# Fitting a minibinder to a bacterial C1q domain

A phenylalanine on a surface loop is the landmark of this site on a C1q domain-containing protein from Bacillaceae. Around it lie more aromatic rings, glycines and a few acidic side chains. Our 88-residue minibinder meets this surface with its third and fourth helices.

Target: MNQNVPANTFVKVLFQNEQFDLANEYNPATSIFMPKTKGVYSIIGTIGFFPNDPTLNYRARVEIRVNGNAAIAIDNDFFGPISFGNVVSVSTIVQLNAGDEVEIYAQSSIDGVLSPLEDGAHFEAARFPSPIK

Starting binder: SLAAEISELVEEAAVAEGEEVDEILAEINELAAELAAENSEESYEELMRIGFKANGVVKQIRFSNPEKAERLREGFQGIGEAILKLFQ

Folding the sequences together gives this model.
Amino acid sequence: MNQNVPANTFVKVLFQNEQFDLANEYNPATSIFMPKTKGVYSIIGTIGFFPNDPTLNYRARVEIRVNGNAAIAIDNDFFGPISFGNVVSVSTIVQLNAGDEVEIYAQSSIDGVLSPLEDGAHFEAARFPSPIK
Amino acid sequence: SLAAEISELVEEAAVAEGEEVDEILAEINELAAELAAENSEESYEELMRIGFKANGVVKQIRFSNPEKAERLREGFQGIGEAILKLFQ
């Protein structure tokens, strides 16, 4: 189901179809990744944005946020009117504590929708092996 | 399938030159309208996936060949129009 993104409004991106979650750290009902283990994590968020008005130029933006704070990683795309889907990704490597809440946020300068299709919607996390405690 | 034909044409547009690009774009837009006319959830998902491919094609060259990137961006708008028709 497409997710509405009102113009100039940050929304928490919903990723409700889980492919795998070996340690039960992702909650598809809330779309929050909550690590159970302190460590260094690779986090990737990808959105596929479709504008409601195909003729308007716009900026599409994706952010990684931890514990509701300001974004720790951001990417934007300003490339022309794109009505056929605009895929924007952001990734970061970050140290997280057990219980931290990781979320993906999106914004666009115009009204549109986010696609739920896997080709343009990813919320991925992996922990790096700890070398020595 | 109609989706596979459109997907292949999107890739062909990326490597074509001259007037051939316009011919490919016209065919893409015609076939996208035909796929949208099937008016199904499968057609909607197929068009969105084609749109993601088209986005990738344009973005791949937007710095190295900005004139062609703009031409393809404009030419692929029929895909977006087909998708929007199915938002209802």
């Amino acid at each position: 189901m497409n997710q509405n993104v009102p113009a100039n409004t940050f929304v928490k991106v919903l990723f409700q179809n889980e492919q795998f979650d070996l340690a039960n750290e992702y909650n598809p009902a809330t779309s929050i990744f909550m690590p159970k283990t302190k460590g260094v994590y690779s986090i990737i968020g990808t959105i596929g944005f479709f504008p409601n008005d195909p003729t308007l130029n716009y900026r599409a933006r994706v952010e990684i946020r931890v514990n509701g704070n300001a974004a720790i990683a951001i990417d934007n795309d300003f490339f022309g009117p794109i009505s056929f889907g605009n895929v924007v990704s952001v990734s970061t490597i970050v140290q997280l504590n057990a219980g931290d809440e990781v979320e993906i946020y999106a914004q666009s300068s115009i009204d549109g929708v986010l696609s739920p299709l896997e080709d343009g919607a990813h919320f991925e996390a992996a922990r790096f092996p700890s070398p020595i405690k | 399938s109609l989706a596979a034909e459109i997907s292949e044409l999107v890739e062909e547009a990326a490597v074509a030159e001259g007037e051939e690009v316009d011919e490919i774009l016209a065919e893409i837009n015609e076939l996208a309208a035909e796929l949208a006319a099937e008016n199904s959830e499968e057609s909607y998902e197929e068009l969105m996936r084609i749109g993601f491919k088209a986005n990738g094609v344009v973005k791949q060259i937007r710095f190295s060949n900005p004139e062609k990137a703009e031409r393809l961006r404009e030419g692929f708008q029929g895909i977006g129009e087909a998708i929007l028709k199915l938002f209802q």

All structures and binding effects here are computed, not measured, and may be mistaken. Every mutation is in the binder, and each mutant is built on and compared with the running best, initially the starting design.

## 1. N55Y

Q: What does N55Y, in helix 3, do?

A: It underperforms in silico. The binder's N55 lies against target F84, G85 and N86. Tyrosine may be too bulky for a spot so near the target's backbone, but the mutant cannot be placed reliably enough to tell.

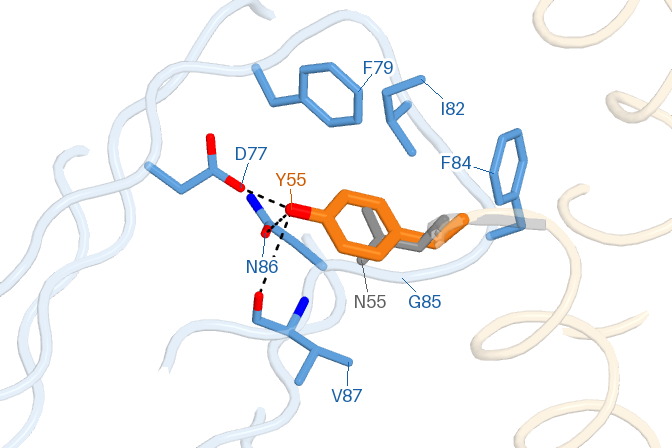
N55Y near target F84, G85 and N86, with the old side chain gray, the new one orange and target residues blue. In every panel, a dashed line is a polar contact in that particular model; the text follows the consensus of the predictions, so the two can differ.

## 2. N55Y/R62Y

Q: What about N55Y with R62Y, two turns along the helix?

A: The calculation strongly disfavors the pair. Binder R62 forms a salt bridge with target D77 and rests on F79. Tyrosine cannot supply that charge, which might explain the steeper drop than with N55Y alone, though the binding geometry is uncertain.

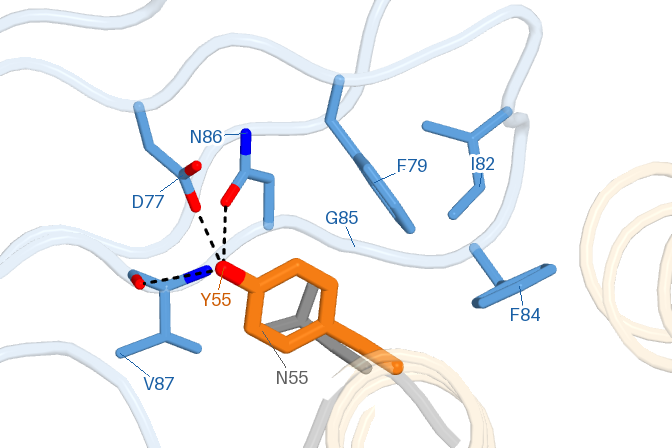
N55Y beside target D77, F79 and F84.

## 3. N55Q/K59R

Q: How does the conservative pair N55Q/K59R fare?

A: It is predicted to bind much more weakly. Binder K59 pairs with target D77 and hydrogen-bonds to N86 and the V87 backbone. Both replacements keep their chemistry but reach farther, possibly upsetting this network. No trustworthy complex emerges.

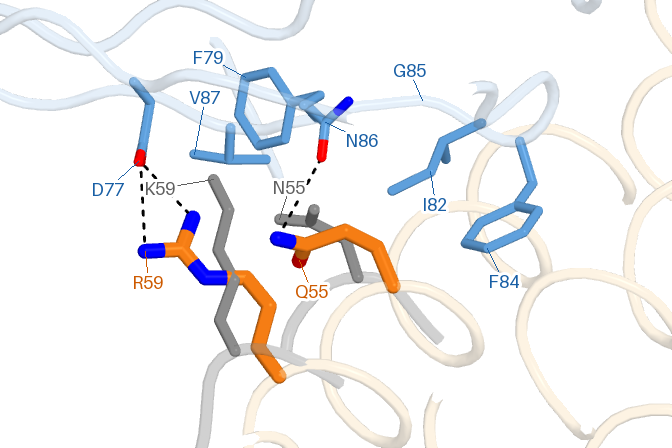
N55Q/K59R with target D77, N86 and V87.

## 4. N55H/F87I

Q: What happens with N55H/F87I, one mutation on each helix?

A: The predicted effect is negative. A ring replaces the small amide beside target G85, while binder F87, which touches target V113, becomes smaller and branched. With the pose unresolved, either could be responsible.

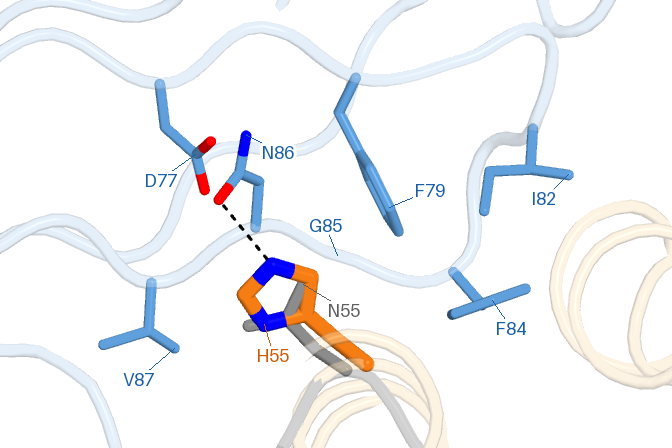
N55H next to target F84, G85 and N86.

## 5. N55Q/K59R/F76I/E81V

Q: And N55Q/K59R combined with F76I/E81V in helix 4?

A: This is expected to hurt badly. Binder F76 sits against target F84, whereas binder E81 only grazes target S83. The structure is unreliable, and since N55Q/K59R already does poorly, we learn little about the additions.

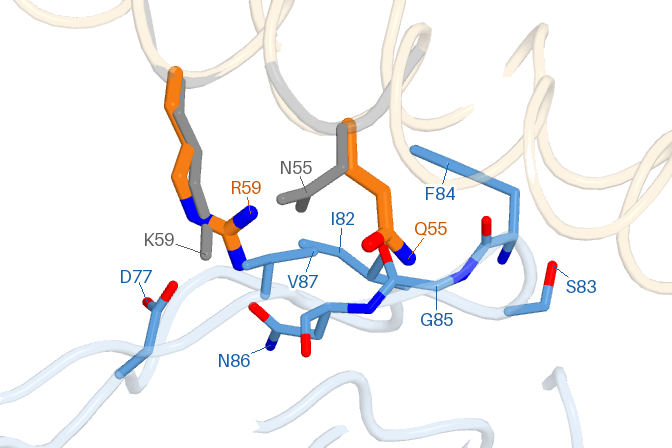
K59R and N55Q near target D77 and N86, with the mutant laid onto the earlier design's pose.

## 6. E45V

Q: What does E45V, early in helix 3, change?

A: The mutant is disfavored by the calculation. Binder E45 leans on target L117, so a hydrophobic replacement looks reasonable. Valine is shorter and less comfortable in a helix, however, which may matter. Its own contacts remain uncertain.

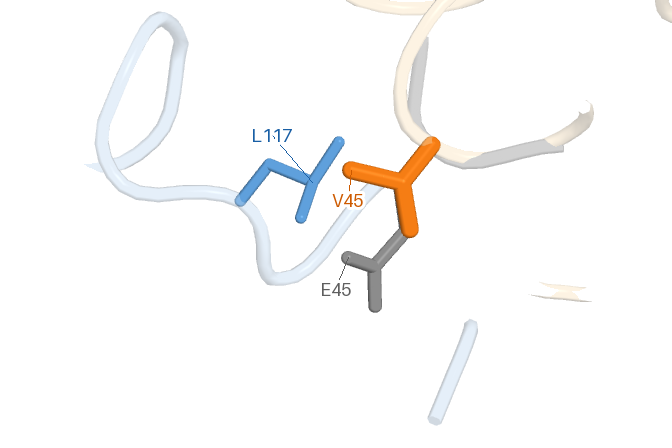
E45V beside target L117.

## 7. E45R/M48S/N55S/Q77L

Q: How does E45R/M48S/N55S/Q77L compare?

A: Binding is predicted to weaken. Serine offers less surface than binder M48, which covers target F50 and L117. Leucine cannot make the hydrogen bonds from binder Q77 to target P81 and S83. Add a charge reversal, a shortened residue 55 and no dependable pose, and the cause stays open.

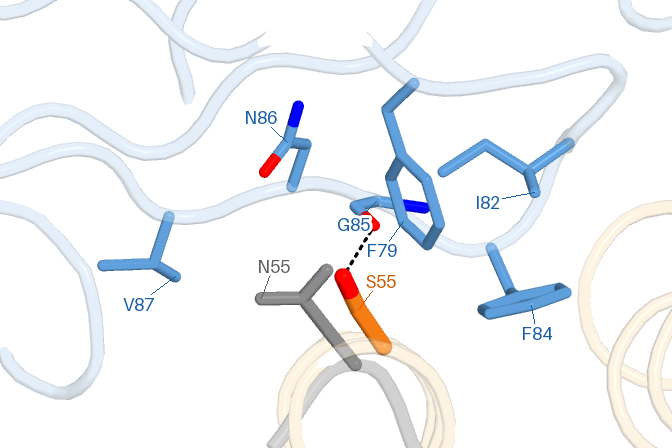
N55S with target F84, G85 and N86.

## 8. N55P/F76Y

Q: What comes of N55P/F76Y?

A: It underperforms by a wide margin in silico. Both binder positions border target F84. Proline lacks the backbone NH that a helix needs, making it the likelier suspect, but no convincing complex forms and the tyrosine is not tested separately.

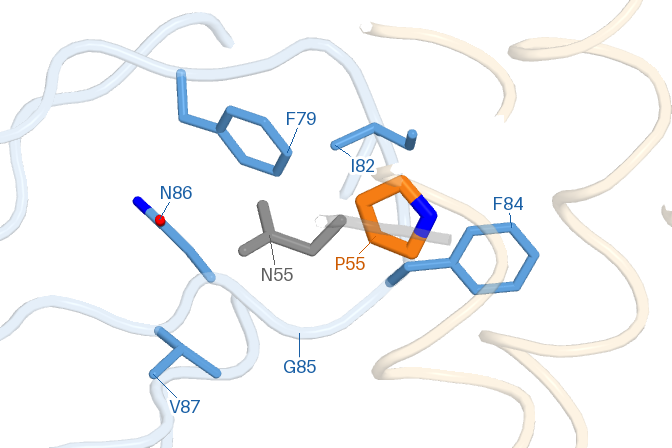
N55P near target I82, F84 and G85.

## 9. N55Q/G80S

Q: Does pairing N55Q with G80S change the prediction?

A: Yes, the effect is strongly negative. Binder G80 just brushes target S83 and F84, where even serine might crowd the loop. The pose is doubtful, though, and every mutant containing N55Q so far does poorly.

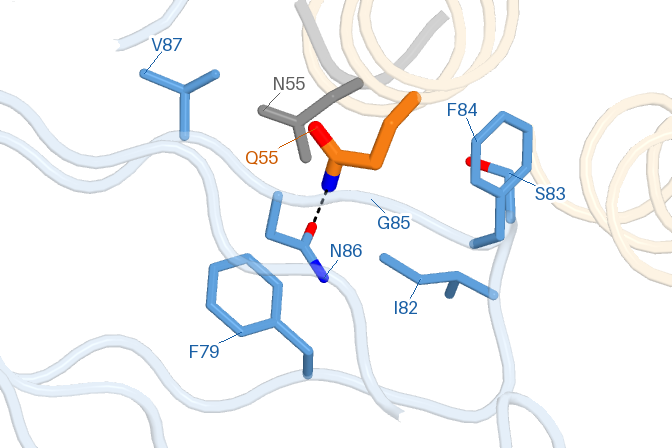
N55Q alongside target S83, F84 and G85.

## 10. L84H/F87M

Q: What about L84H/F87M, at the end of helix 4?

A: The pair outperforms the start in silico and becomes the running best. Binder H84 keeps leucine's contact with target P54 and adds a hydrogen bond to the backbone of target N52. Binder M87 lightly touches target F50, P51, N52 and V113, where phenylalanine rested on V113. A polar ring plausibly suits this exposed backbone, although the two mutations share the credit.

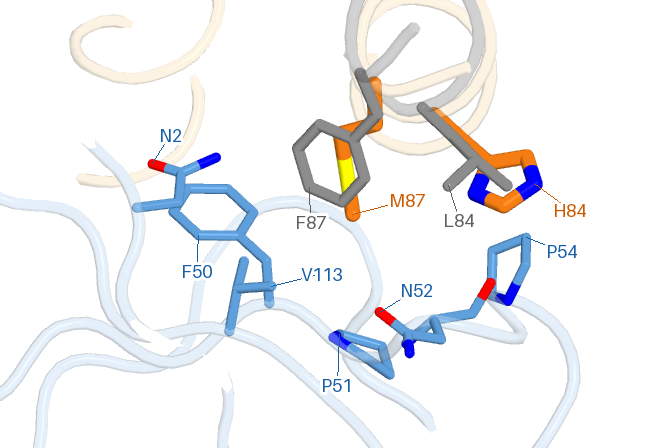
L84H/F87M with target F50, N52, P54 and V113.

## 11. E45N

Q: How does E45N do on this background?

A: The calculation disfavors it heavily. Asparagine still touches target L117. Elsewhere, binder M48 gains target S115 and binder R73 leaves target F79, shifts that hardly explain so large a drop. Like valine, asparagine is shorter, uncharged and a poorer helix former than glutamate, and any of these could contribute.

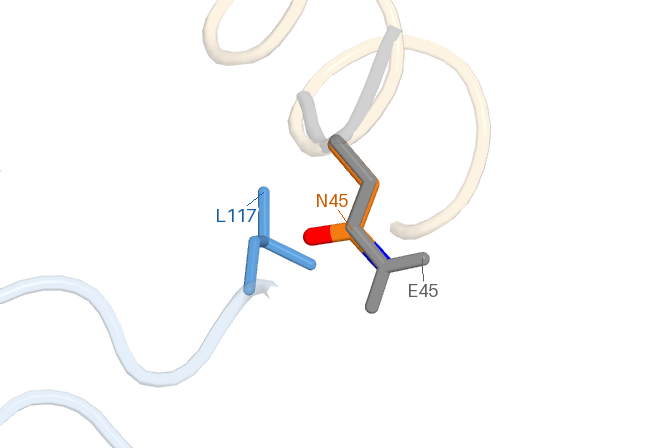
E45N against target L117.

## 12. M48Q

Q: What does M48Q, one turn farther along, do?

A: It is predicted to bind more tightly, and is carried forward. Glutamine preserves methionine's packing against target F50 and L117 while adding a hydrogen bond to S115. A similar length with a polar tip seems to suit this hydrophobic patch edged by a hydroxyl.

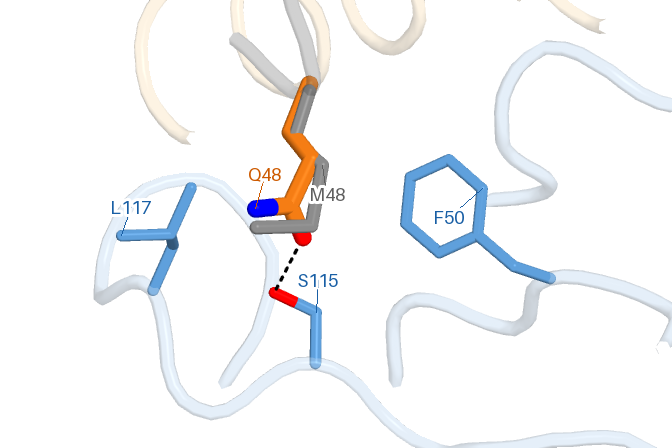
M48Q among target F50, S115 and L117.

## 13. N55Y/R73I

Q: How does N55Y fare alongside R73I in helix 4?

A: The combination is expected to hurt. Binder Y55 spreads onto target F78, I82 and V87 and hydrogen-bonds to N86, but binder K59 loses its bonds to target N86 and V87. Binder I73 keeps only target I82 from arginine's grip on the F79–I82 loop. The tyrosine's gains may come at its neighbor's expense.

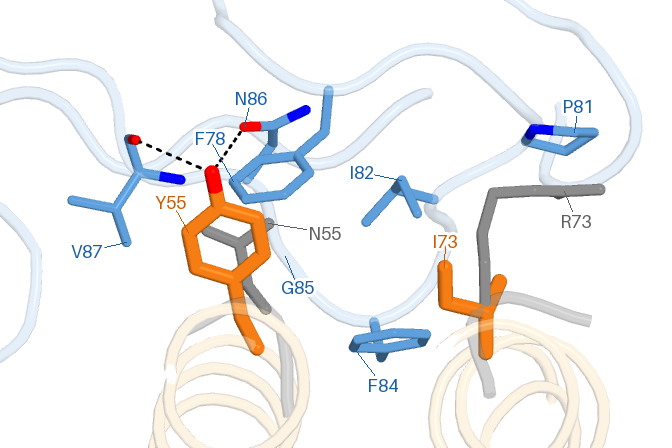
N55Y/R73I with target F78, P81, I82 and N86.

## 14. R62S

Q: What is the effect of R62S alone?

A: Predicted binding is far weaker. The salt bridge to target D77 and the packing on F79 both disappear, and serine makes no lasting contact in return. This position appears to need reach.

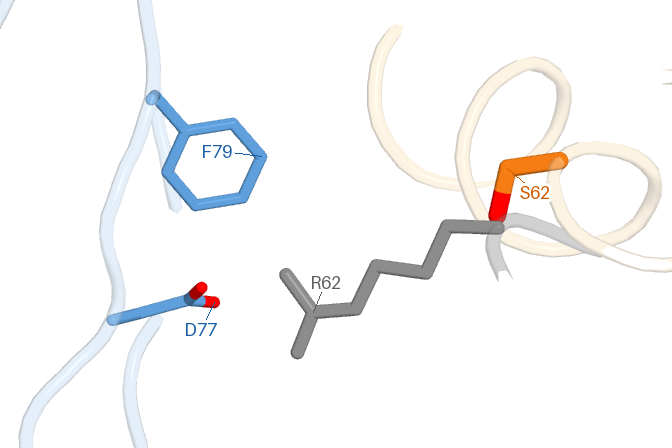
R62S near target D77 and F79.

## 15. R62V/H84S

Q: And R62V together with H84S?

A: This mutant is strongly disfavored in silico. Valine, like serine, fails to engage the target from position 62. Binder S84 still meets target P54 but drops the hydrogen bond to the N52 backbone. Binder R73 picks up target F84, evidently too little to compensate.

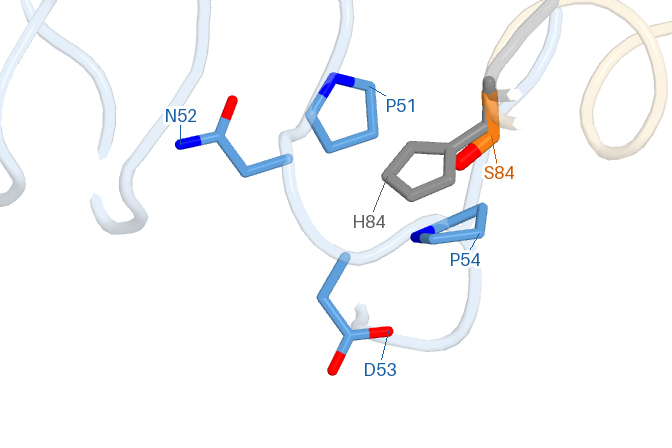
H84S beside target N52 and P54.

## 16. N55Y/R62Y

Q: How does N55Y/R62Y behave on the current running best?

A: Its predicted effect is negative, though less so than on the start. Binder Y62 trades target D77 and F79 for F78. Binder Y55 again bonds to target N86, while binder K59 again loses its bonds to target N86 and V87, suggesting that the two compete.

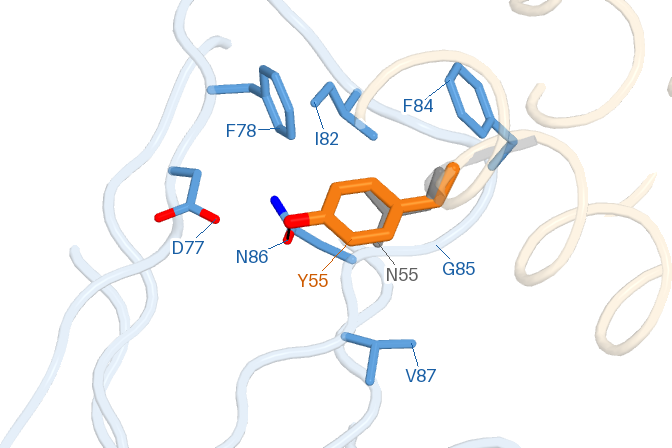
N55Y with target F78, N86 and V87.

## 17. N55W/M87F

Q: What happens with N55W/M87F?

A: The mutant falls far behind in the calculation. Tryptophan covers target F79, I82 and F84–V87, and bonds to N86 as binder K59 lets go of it. The restored binder F87 only skims target F50–N52. Either mutation may contribute, but broader contact at position 55 again comes without a predicted benefit.

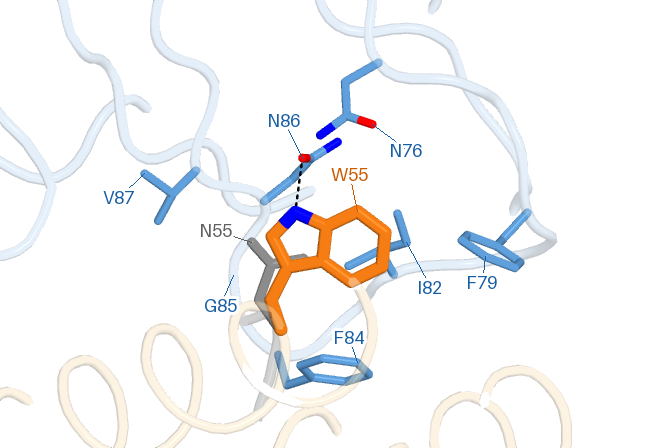
N55W near target F79, F84 and N86.

## 18. F52L/G56R/R62Y/R73I

Q: What does F52L/G56R/R62Y/R73I do?

A: It is favored by the calculation and takes over as the running best. Binder L52 retains target F50, G85, V87 and D119 but releases G48 and G120. One turn on, binder R56 reaches target V87 and hydrogen-bonds to the D119 backbone, where glycine made no steady contact. The smaller leucine may leave it room.

Binder Y62 gives up the salt bridge but stays on target F79, while binder I73 meets target F79, I82 and F84, a good match for that hydrophobic loop. Both appeared earlier with N55Y, so those results did not rule them out. None of the four is tested alone.

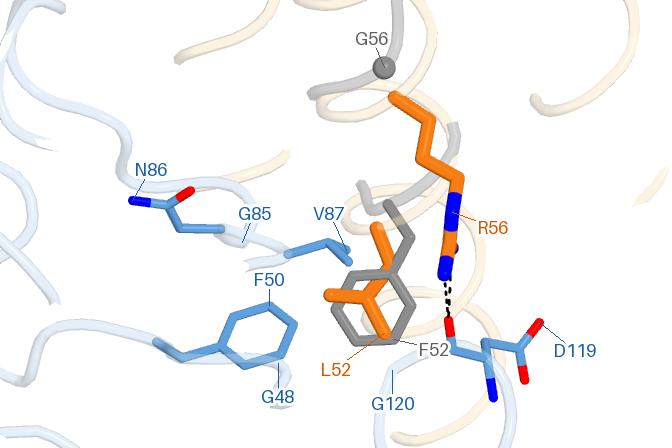
F52L and G56R with target F50, V87 and D119.

## 19. Q48H/V58F/Q77T/I79Y

Q: What about Q48H/V58F/Q77T/I79Y?

A: A large loss of affinity is predicted. The mutations replace binder Q48 and Q77, which hydrogen-bond to target S115 and S83, and enlarge binder V58 and I79, both beside target F84. Lost bonds and crowding are each plausible, but there is no credible pose to check.

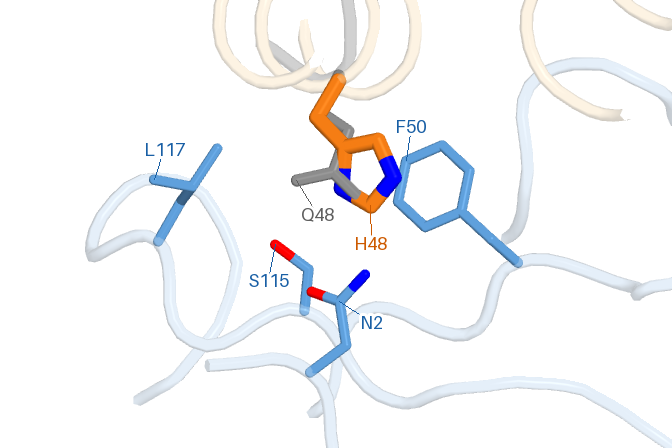
Q48H near target F50, S115 and L117.

## What this target wants

The best design comes from mutant 18. It carries M48Q/F52L/G56R/R62Y/R73I/L84H/F87M and far outperforms the start in silico, with a confidently modelled interface.

Final binder: SLAAEISELVEEAAVAEGEEVDEILAEINELAAELAAENSEESYEELQRIGLKANRVVKQIYFSNPEKAERLIEGFQGIGEAIHKLMQ

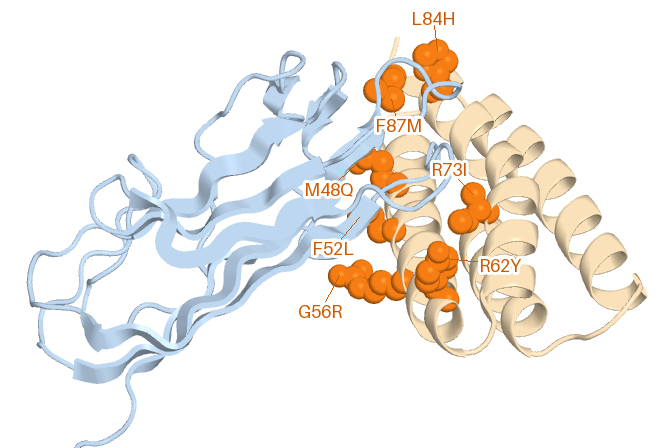
The final complex, with the target pale blue, the binder pale orange and side chains that differ from the start as orange spheres.

The predictions favor a hydrophobic cradle for target F84, built from binder A54, I73, F76, I79 and I83, with binder L52 covering target F50 and V87. Binder position 62 appears to need a side chain large enough to reach target F79: arginine or, in the final combination, tyrosine.

Around that core, they favor polar groups of the right length. Glutamine at binder 48 reaches target S115 and is the only gain traced to a single mutation. Binder R56 and H84, each introduced with other mutations, bond to the backbones of target D119 and N52. Retained throughout are binder R49 at target D119, binder Q77 at target S83, and binder N55 and K59 along target G85–V87.

The calculations argue against replacing binder E45 or putting a short residue at 62. Every mutant that replaces binder N55 also underperforms, though only tyrosine is tested alone. There, the predictions favor a small amide that leaves the neighboring lysine its hydrogen bonds.